Designing a minibinder against a nuclear transport factor 2 family protein

This site poses a problem of mixed chemistry. Lysines and arginines share the surface with glutamates, prolines and aromatic rings, so a binder must accommodate both signs of charge while covering the nonpolar patches between them. The target is a nuclear transport factor 2 family protein from an Anaerolineales bacterium, possibly a single domain of it. Nothing here has been measured: all structures and effects on binding are computed.

Target sequence: MTRQQLIETLQIWMNAWNEHDLDEVMMLFHDEAIFENWDGKITRGKANIRRLWTPWFANHGDFHFALEDIVVDETAQKALLRWRCTWPSPEKTTRGEPEVRQGLDVLHFAEGLITHKLTYSKTVVLVNGRRHLLP

The starting binder, a helical protein of 92 residues: SAEDNARDLAVARELLADAAYYAERVGDPKLLAYVAEFTAERDAHAASEDPAFELSIKLDPYMRALRVFWVVVLDAYDQQQEAQGGGGRRRR

Structure prediction before any mutation:
């Protein structure tokens, strides 16, 4: 893809997440795509990624990703997205206090599709108005 | 993977030991009840015969809930220590 096509694809990607449309999100993945989560766990294959993310979409309420930065490399067919996401905590023990995730994704592309999503993030939970970094 | 699941269950054991230590010092029966509930759930996952990926799908929300609970316990402990003029968290 050209640099402009990479940027347009990233806009479609972020819009799909913010519309809470898992089907549209999954359409951008190569069938053999690899997801590496912030904790280093690897999920292999588009079908398995969908199964992993189905409960995430169901449990994070009106989540919204604010895009903070984009870097694209046309020669490498890679992109880097910096984002922030906030949602009310789904956990009984916090009773809906906010969670804030600051994240970075390295996306690899082949044939116009995502082959790798390498995620690095940190999550902050507010407890009685105090900020705590999740371990 | 099965290795990832084993790592999660080991982390859960350490988080639960830590949460139990601080919940006892806070002295809140609700926190102690949550420690028992999370411990029972960890043991159920550890005994699971599910394939590795199926177990990982169930462990993900459990580990997340446990990490959040651990933060809640430590916040309660820190507030108790601040009220008593004490400082800092520590592990037994």
């Amino acid at each position: 893809m050209t640099r402009q096509q990479l940027i347009e694809t990233l806009q479609i990607w972020m819009n799909a997440w913010n519309e809470h449309d898992l089907d549209e999100v999954m359409m951008l993945f190569h069938d053999e795509a690899i997801f590496e989560n912030w904790d280093g766990k690897i999920t292999r294959g588009k079908a398995n990624i969908r199964r992993l993310w189905t409960p995430w979409f169901a449990n994070h309420g009106d989540f919204h990703f604010a895009l903070e930065d984009i870097v694209v490399d046309e020669t490498a067919q890679k992109a880097l997205l910096r984002w922030r996401c906030t949602w009310p905590s789904p956990e009984k023990t916090t009773r809906g206090e906010p969670e804030v995730r600051q994240g970075l994704d390295v996306l690899h592309f082949a044939e116009g599709l995502i082959t790798h999503k390498l995620t690095y993030s940190k999550t902050v939970v507010l407890v009685n108005g105090r900020r705590h970094l999740l371990p | 993977s099965a290795e990832d699941n084993a790592r999660d269950l080991a982390v859960a054991r350490e988080l639960l030991a830590d949460a139990a230590y601080y919940a006892e010092r806070v002295g809140d029966p609700k926190l102690l009840a949550y420690v028992a509930e999370f411990t029972a759930e960890r043991d159920a996952h550890a005994a699971s015969e599910d394939p590795a990926f199926e177990l990982s799908i169930k462990l993900d929300p459990y580990m997340r809930a446990l990490r959040v609970f651990w933060v809640v316990v430590l916040d309660a402990y820190d507030q108790q220590q601040e009220a008593q003029g004490g400082g800092g968290r520590r592990r037994r």

Each candidate is made by swapping residues in the incumbent, the best design so far, and is compared with it. Swapped residues always belong to the binder, and the partners they touch belong to the target.

Candidate 1. Three swaps fall in helix 3: Glu54 to Asp, Arg64 to Asp and Arg67 to Lys. Glu54 forms a salt bridge with target Arg51, Arg64 bridges to Glu91 and Glu99, and Arg67 hydrogen-bonds to the backbone of Pro135. The candidate is predicted to bind far worse and cannot be placed reliably on the target. Putting an acid beside two glutamates is a plausible cause, although the shorter Asp54 and the loss of the guanidinium group at 67 may also contribute.

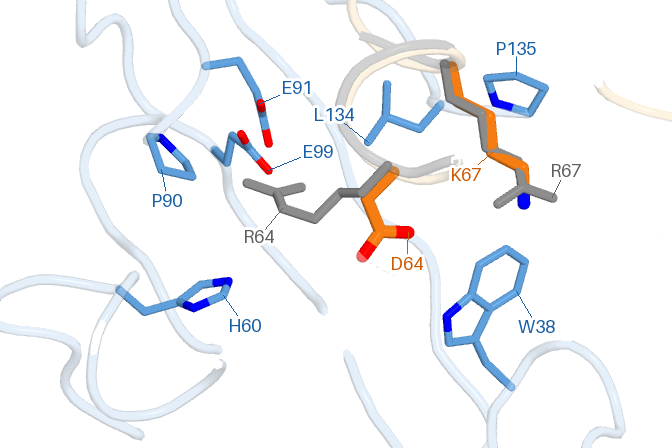
Arg64 to Asp and Arg67 to Lys, overlaid on the earlier pose near target Glu91, Glu99 and Pro135, with old side chains gray, new ones orange and target residues blue. These views use one predicted model apiece and draw its polar contacts as dashes; the discussion ignores those that don't recur across predictions.

Candidate 2. Val68 to Met and Asp75 to Pro also alter helix 3. Val68 rests against target Glu91 and Leu134, while Asp75 pairs with Arg130 and hydrogen-bonds to Asn128 and His132. Predicted binding is far worse, with no dependable model of the complex. Proline lacks a backbone NH and probably distorts the helix, but the longer methionine cannot be ruled out.

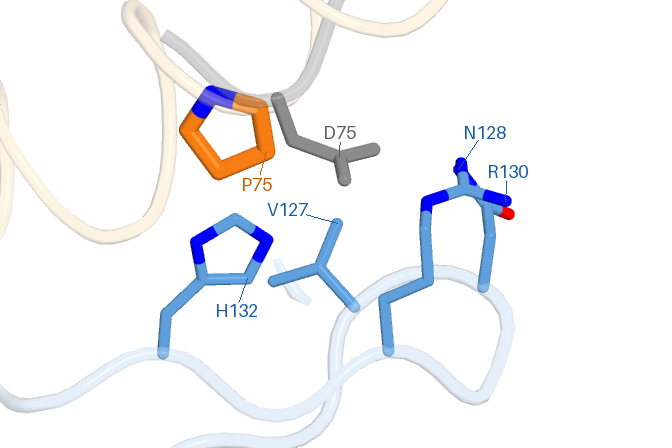
Asp75 to Pro, overlaid on the earlier pose beside target Asn128, Arg130 and His132.

Candidate 3. The swaps are Phe53 to Ser and Arg67 to Asp. The phenyl ring lies across target Thr43, Asn48 and Arg51, and the arginine holds Pro135. This pair is predicted to bind far worse, and its position on the target is uncertain. Serine presumably covers too little surface, while aspartate cannot donate arginine's hydrogen bond. The starting design remains the incumbent.

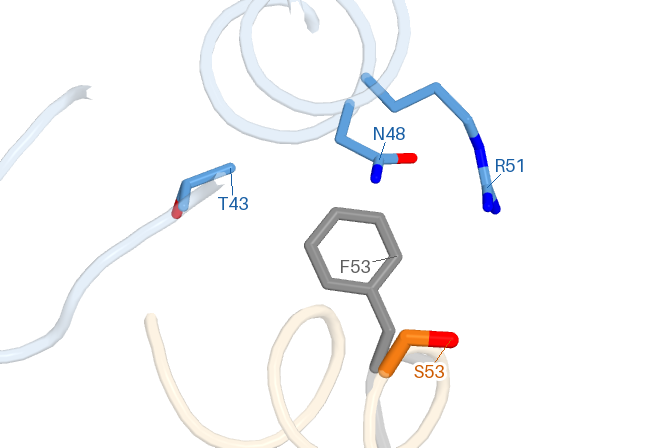
Phe53 to Ser, overlaid on the earlier pose near target Thr43, Asn48 and Arg51.

Candidate 4. Tyr34 to Arg changes a helix 2 residue touching target Thr93, and Asp75 to His replaces the partner of Arg130, Asn128 and His132. The result is predicted to bind better and becomes the incumbent. Arg34 forms a salt bridge with Glu91 and lies along Lys92 and Thr93, despite lysine's positive charge. His75 leans on Arg130 and His132, and binder Arg64 gives up its salt bridges. The new ion pair, the ring contacts or both may explain the gain.

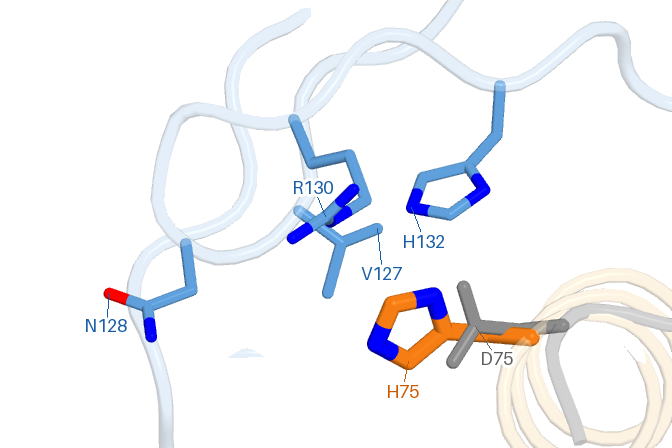
Asp75 to His, with target Val127, Asn128, Arg130 and His132.

Candidate 5. Arg64 to His and Ala65 to Arg change neighbors in helix 3. Arg64 now only grazes target Trp56, His60 and Arg101, and Ala65 scarcely reaches Glu91. Binding is predicted to be better, so both swaps are kept. His64 nestles against His60, Trp87 and Pro90 and hydrogen-bonds to Glu99, while Arg65 extends over Pro90 and Glu91. A compact polar ring seems to suit this partly aromatic patch, though the two swaps are not tested separately.

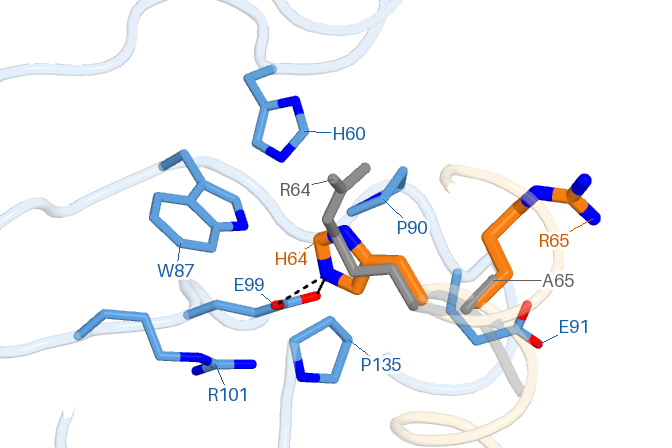
Arg64 to His and Ala65 to Arg, among target His60, Trp87, Pro90, Glu91 and Glu99.

Candidate 6. Val11 to Tyr lies in helix 1, and Ser56 to Gln and Pro61 to His lie in helix 3. Val11 and Ser56 have no lasting partner, and Pro61 just brushes target Asn59. The trio is predicted to bind better and takes over as incumbent. Tyr11 reaches Pro135, Gln56 meets Lys41, and His61 touches Asn59 and Pro90. Larger side chains appear to fill gaps, and removing a proline may also steady the helix.

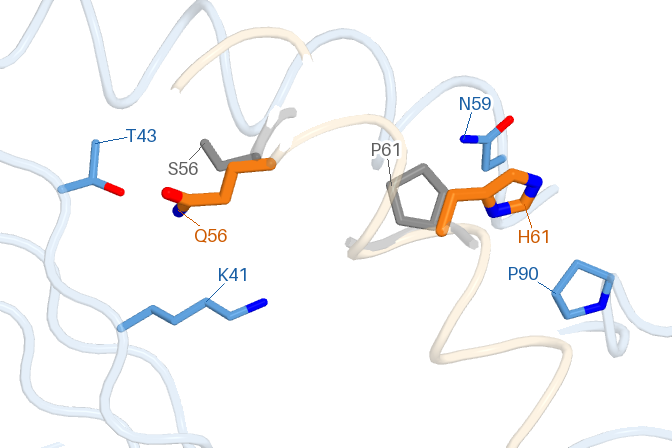
Pro61 to His and Ser56 to Gln, with target Lys41, Asn59 and Pro90.

Candidate 7. Phe53 to Leu and Trp70 to His reduce two aromatic side chains, the first covering target Thr43, Asn48 and Arg51, the second touching Pro135. Predicted binding is about the same, and the incumbent stands. Leu53 keeps Asn48 and Arg51 but misses Thr43. His70 finds no stable partner, and binder Arg67 loses its hydrogen bond to Pro135. Leucine seems to supply enough nonpolar bulk at 53.

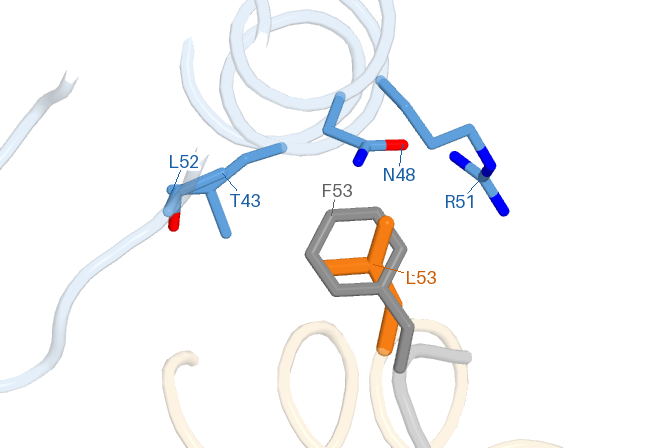
Phe53 to Leu, beside target Thr43, Asn48, Arg51 and Leu52.

Candidate 8. Phe53 to Asn again replaces the ring over target Thr43, Asn48 and Arg51, and His64 to Tyr enlarges the one against His60, Trp87, Pro90 and Glu99. The candidate is predicted to bind far worse. Asn53 retains only a glancing contact with Arg51, whereas Tyr64 loses His60 but keeps the rest, including the Glu99 hydrogen bond. Taken with the serine and leucine variants, this suggests that position 53 needs a sizeable hydrophobic group, although tyrosine may share the blame.

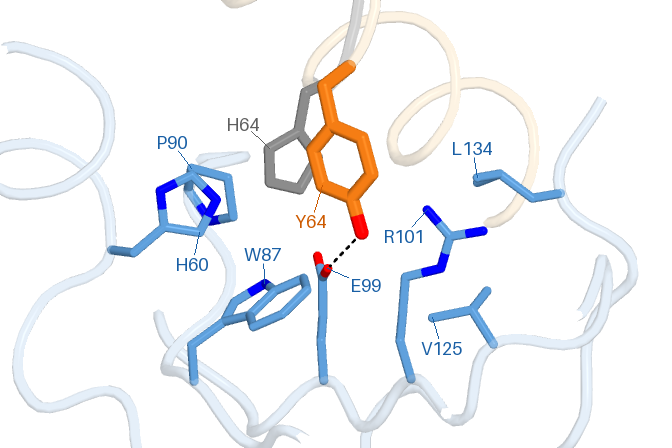
His64 to Tyr, surrounded by target His60, Trp87, Pro90 and Glu99.

Candidate 9. Next come Arg67 to Gln and Phe69 to Ile. Arg67 spans target Trp38, Leu134 and Pro135, hydrogen-bonding to the proline's backbone, and Phe69 lies against Glu91 and Thr93. The prediction is for worse binding. Ile69 preserves its partners, but Gln67 holds only Leu134, and the bridge from binder Glu37 to target Lys92 disappears. Arginine's reach and flat, hydrogen-bonding tip probably matter, consistent with the earlier lysine and aspartate variants.

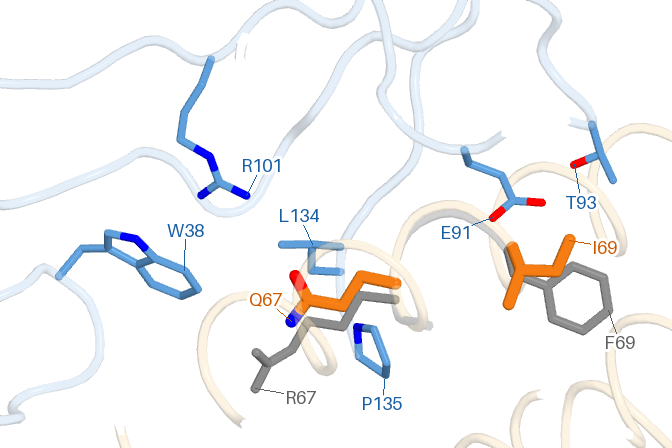
Arg67 to Gln and Phe69 to Ile, with target Trp38, Glu91, Thr93, Leu134 and Pro135.

Candidate 10. Asp8 to Asn, Glu37 to Val and Glu54 to Lys replace an acid in each helix. These form salt bridges with target Lys41, Lys92 and Arg51, respectively. The variant is predicted to bind far worse, and no trustworthy binding arrangement emerges. Neutralizing two acids and setting a lysine opposite an arginine probably spoils the charge match, though the individual costs are unknown.

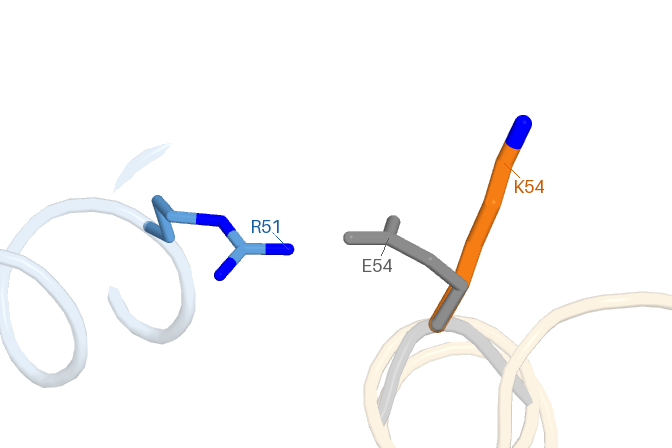
Glu54 to Lys, overlaid on the earlier pose opposite target Arg51.

Candidate 11. Asp8 to Asn returns, with Asp60 to Glu and Trp70 to Met. Both aspartates pair with target Lys41, Asp60 also lies near the negative Asp39, and Trp70 touches Pro135. Binding is predicted to be worse. Glu60 keeps both the attraction and the repulsion, Asn8 hardly meets Lys41, and Met70 drifts off the target. Since histidine at 70 also loses that contact at little apparent cost, the missing Asp8 bridge is the likelier cause.

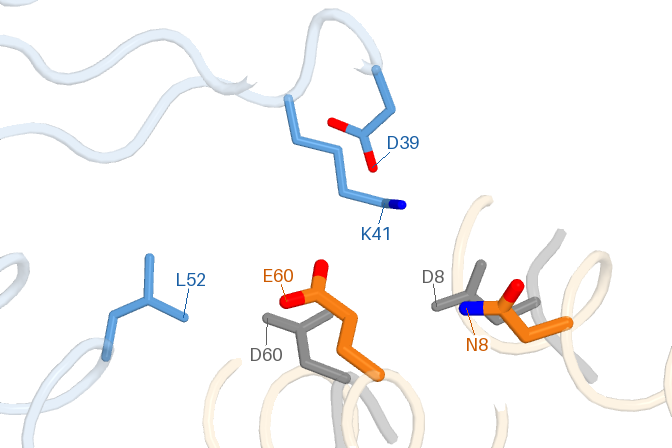
Asp60 to Glu and Asp8 to Asn, near target Asp39 and Lys41.

Candidate 12. Asp18 to Glu changes a helix 1 residue with no persistent target contact, and Phe38 to Leu changes a helix 2 residue touching target Glu91. This design is predicted to bind better and is the new incumbent. Neither new side chain holds the target, although binder Val68 gains Val127 and binder Arg34 is no longer close in charge to Lys92. The contacts do not clearly explain the gain.

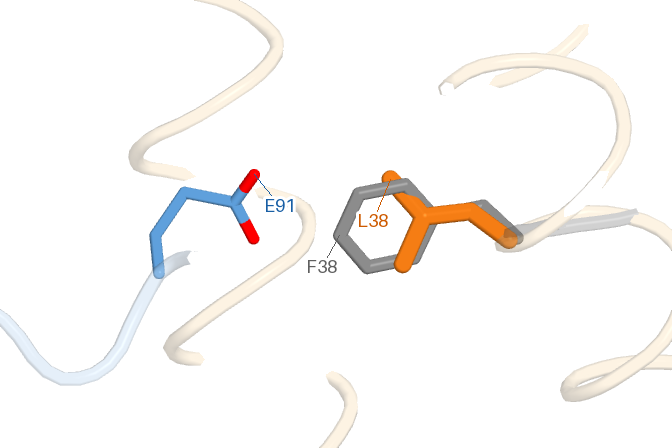
Phe38 to Leu, shown with target Glu91.

Candidate 13. Phe53 to Leu and Trp70 to His are repeated on the new incumbent, where Phe53 still covers target Thr43, Asn48 and Arg51 and Trp70 meets Pro135. Predicted binding is essentially unchanged, and the swaps are not adopted. Leu53 again misses Thr43, but His70 now keeps Pro135. The similar outcome with and without that contact suggests that it contributes little.

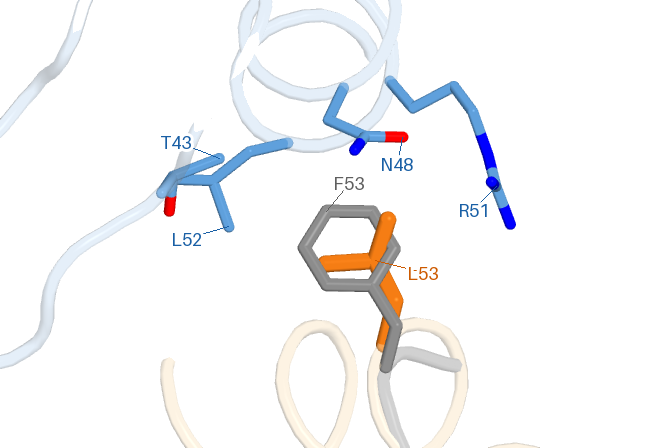
Phe53 to Leu, with target Thr43, Asn48 and Arg51.

Candidate 14. Glu37 to Leu replaces the salt-bridge partner of target Lys92, and Val71 to Ala trims a side chain against His132. The pair is predicted to bind far worse. Leu37 makes no sustained contact, Ala71 still meets His132, and binder His64 slips away from target His60 and Trp87. The lost charge is a reasonable suspect, as in candidate 10, but the smaller alanine may also let helix 3 shift.

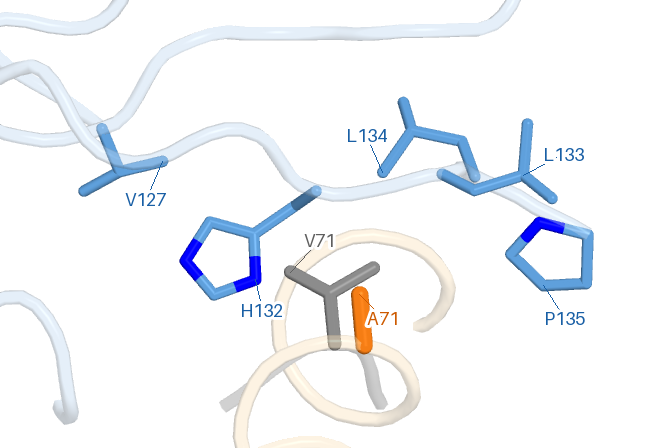
Val71 to Ala, near target Val127, His132 and Leu134.

Candidate 15. Leu15 to Val shortens a helix 1 residue touching target Pro135. Arg34 to Thr replaces the residue that bridges to Glu91 and lies along Lys92 and Thr93. Far worse binding is predicted. Val15 keeps Pro135, and Thr34 keeps Lys92 and Thr93, but the salt bridge is gone, and binder His64 again leaves target His60 and Trp87. With candidate 4, this suggests that 34 benefits from a long, positive side chain, though both β-branched replacements could also weaken their helices.

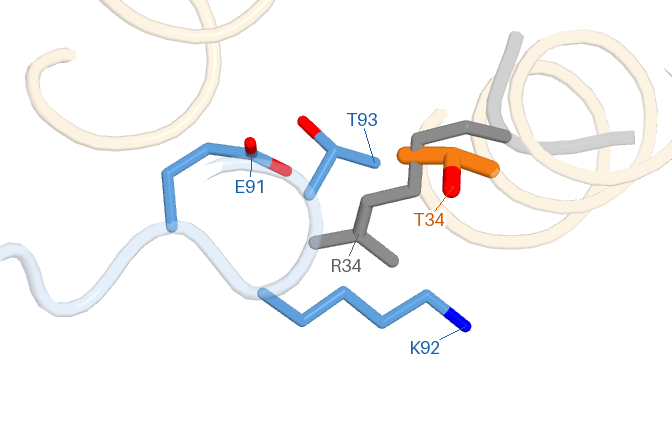
Arg34 to Thr, beside target Glu91, Lys92 and Thr93.

Candidate 16. Phe69 to His and Val72 to Ala face one target loop, where Phe69 touches Glu91 and Thr93 and Val72 skims Thr93 and Thr94. The candidate is predicted to bind far worse. His69 keeps both partners and adds a hydrogen bond to Thr93, which Ala72 also touches. Elsewhere, binder Arg34, Gln56 and His61 lose target Thr93, Lys41 and Asn59, respectively. The local contacts do not explain the decline, which may reflect a shift of the whole binder.

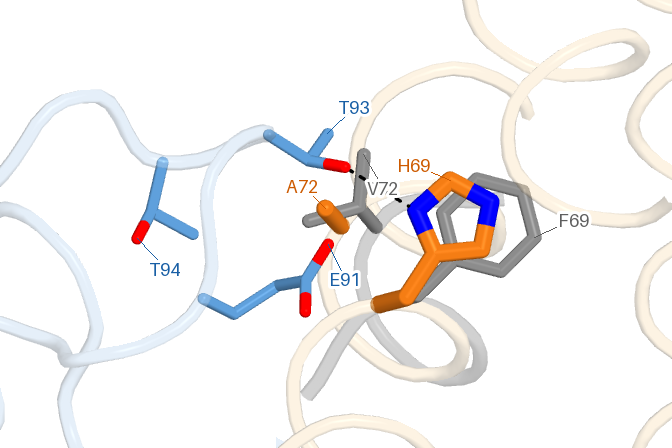
Phe69 to His and Val72 to Ala, facing target Glu91, Thr93 and Thr94.

The best design overall is candidate 12, which also carries the swaps of candidates 4, 5 and 6. It is predicted to bind far better than the starting design, and its interface is modelled with confidence.

Final sequence: SAEDNARDLAYARELLAEAAYYAERVGDPKLLARVAELTAERDAHAASEDPAFELQIKLDHYMHRLRVFWVVVLHAYDQQQEAQGGGGRRRR

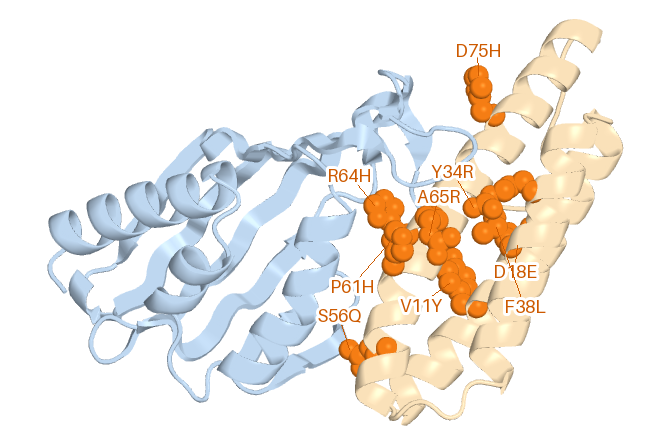
The final complex, with the target pale blue, the binder pale orange and side chains that differ from the start as orange spheres.

The predictions favor a binder that lays helix 3 across the site, with charges matched from all three helices, though every inference rests on swaps made in groups. Acids at binder positions 8, 37 and 54 answer target Lys41, Lys92 and Arg51, and Arg34 answers target Glu91. Binder position 53 appears to need a large hydrophobic residue, phenylalanine or leucine, against target Asn48 and Arg51. Histidine suits 64, where it meets target Trp87 and hydrogen-bonds to Glu99, and arginine suits 67, where it spans target Trp38 and Pro135. Binder Tyr11, Gln56, His61, Arg65 and His75 extend the contact surface, while position 70 seems tolerant.

The same predictions argue against removing or reversing the paired charges, placing small polar residues at 53 or an acid at 64, replacing Arg67, and putting proline into helix 3. They also counsel caution in trimming binder Phe69, Val71 and Val72, even when the smaller residue still touches the target.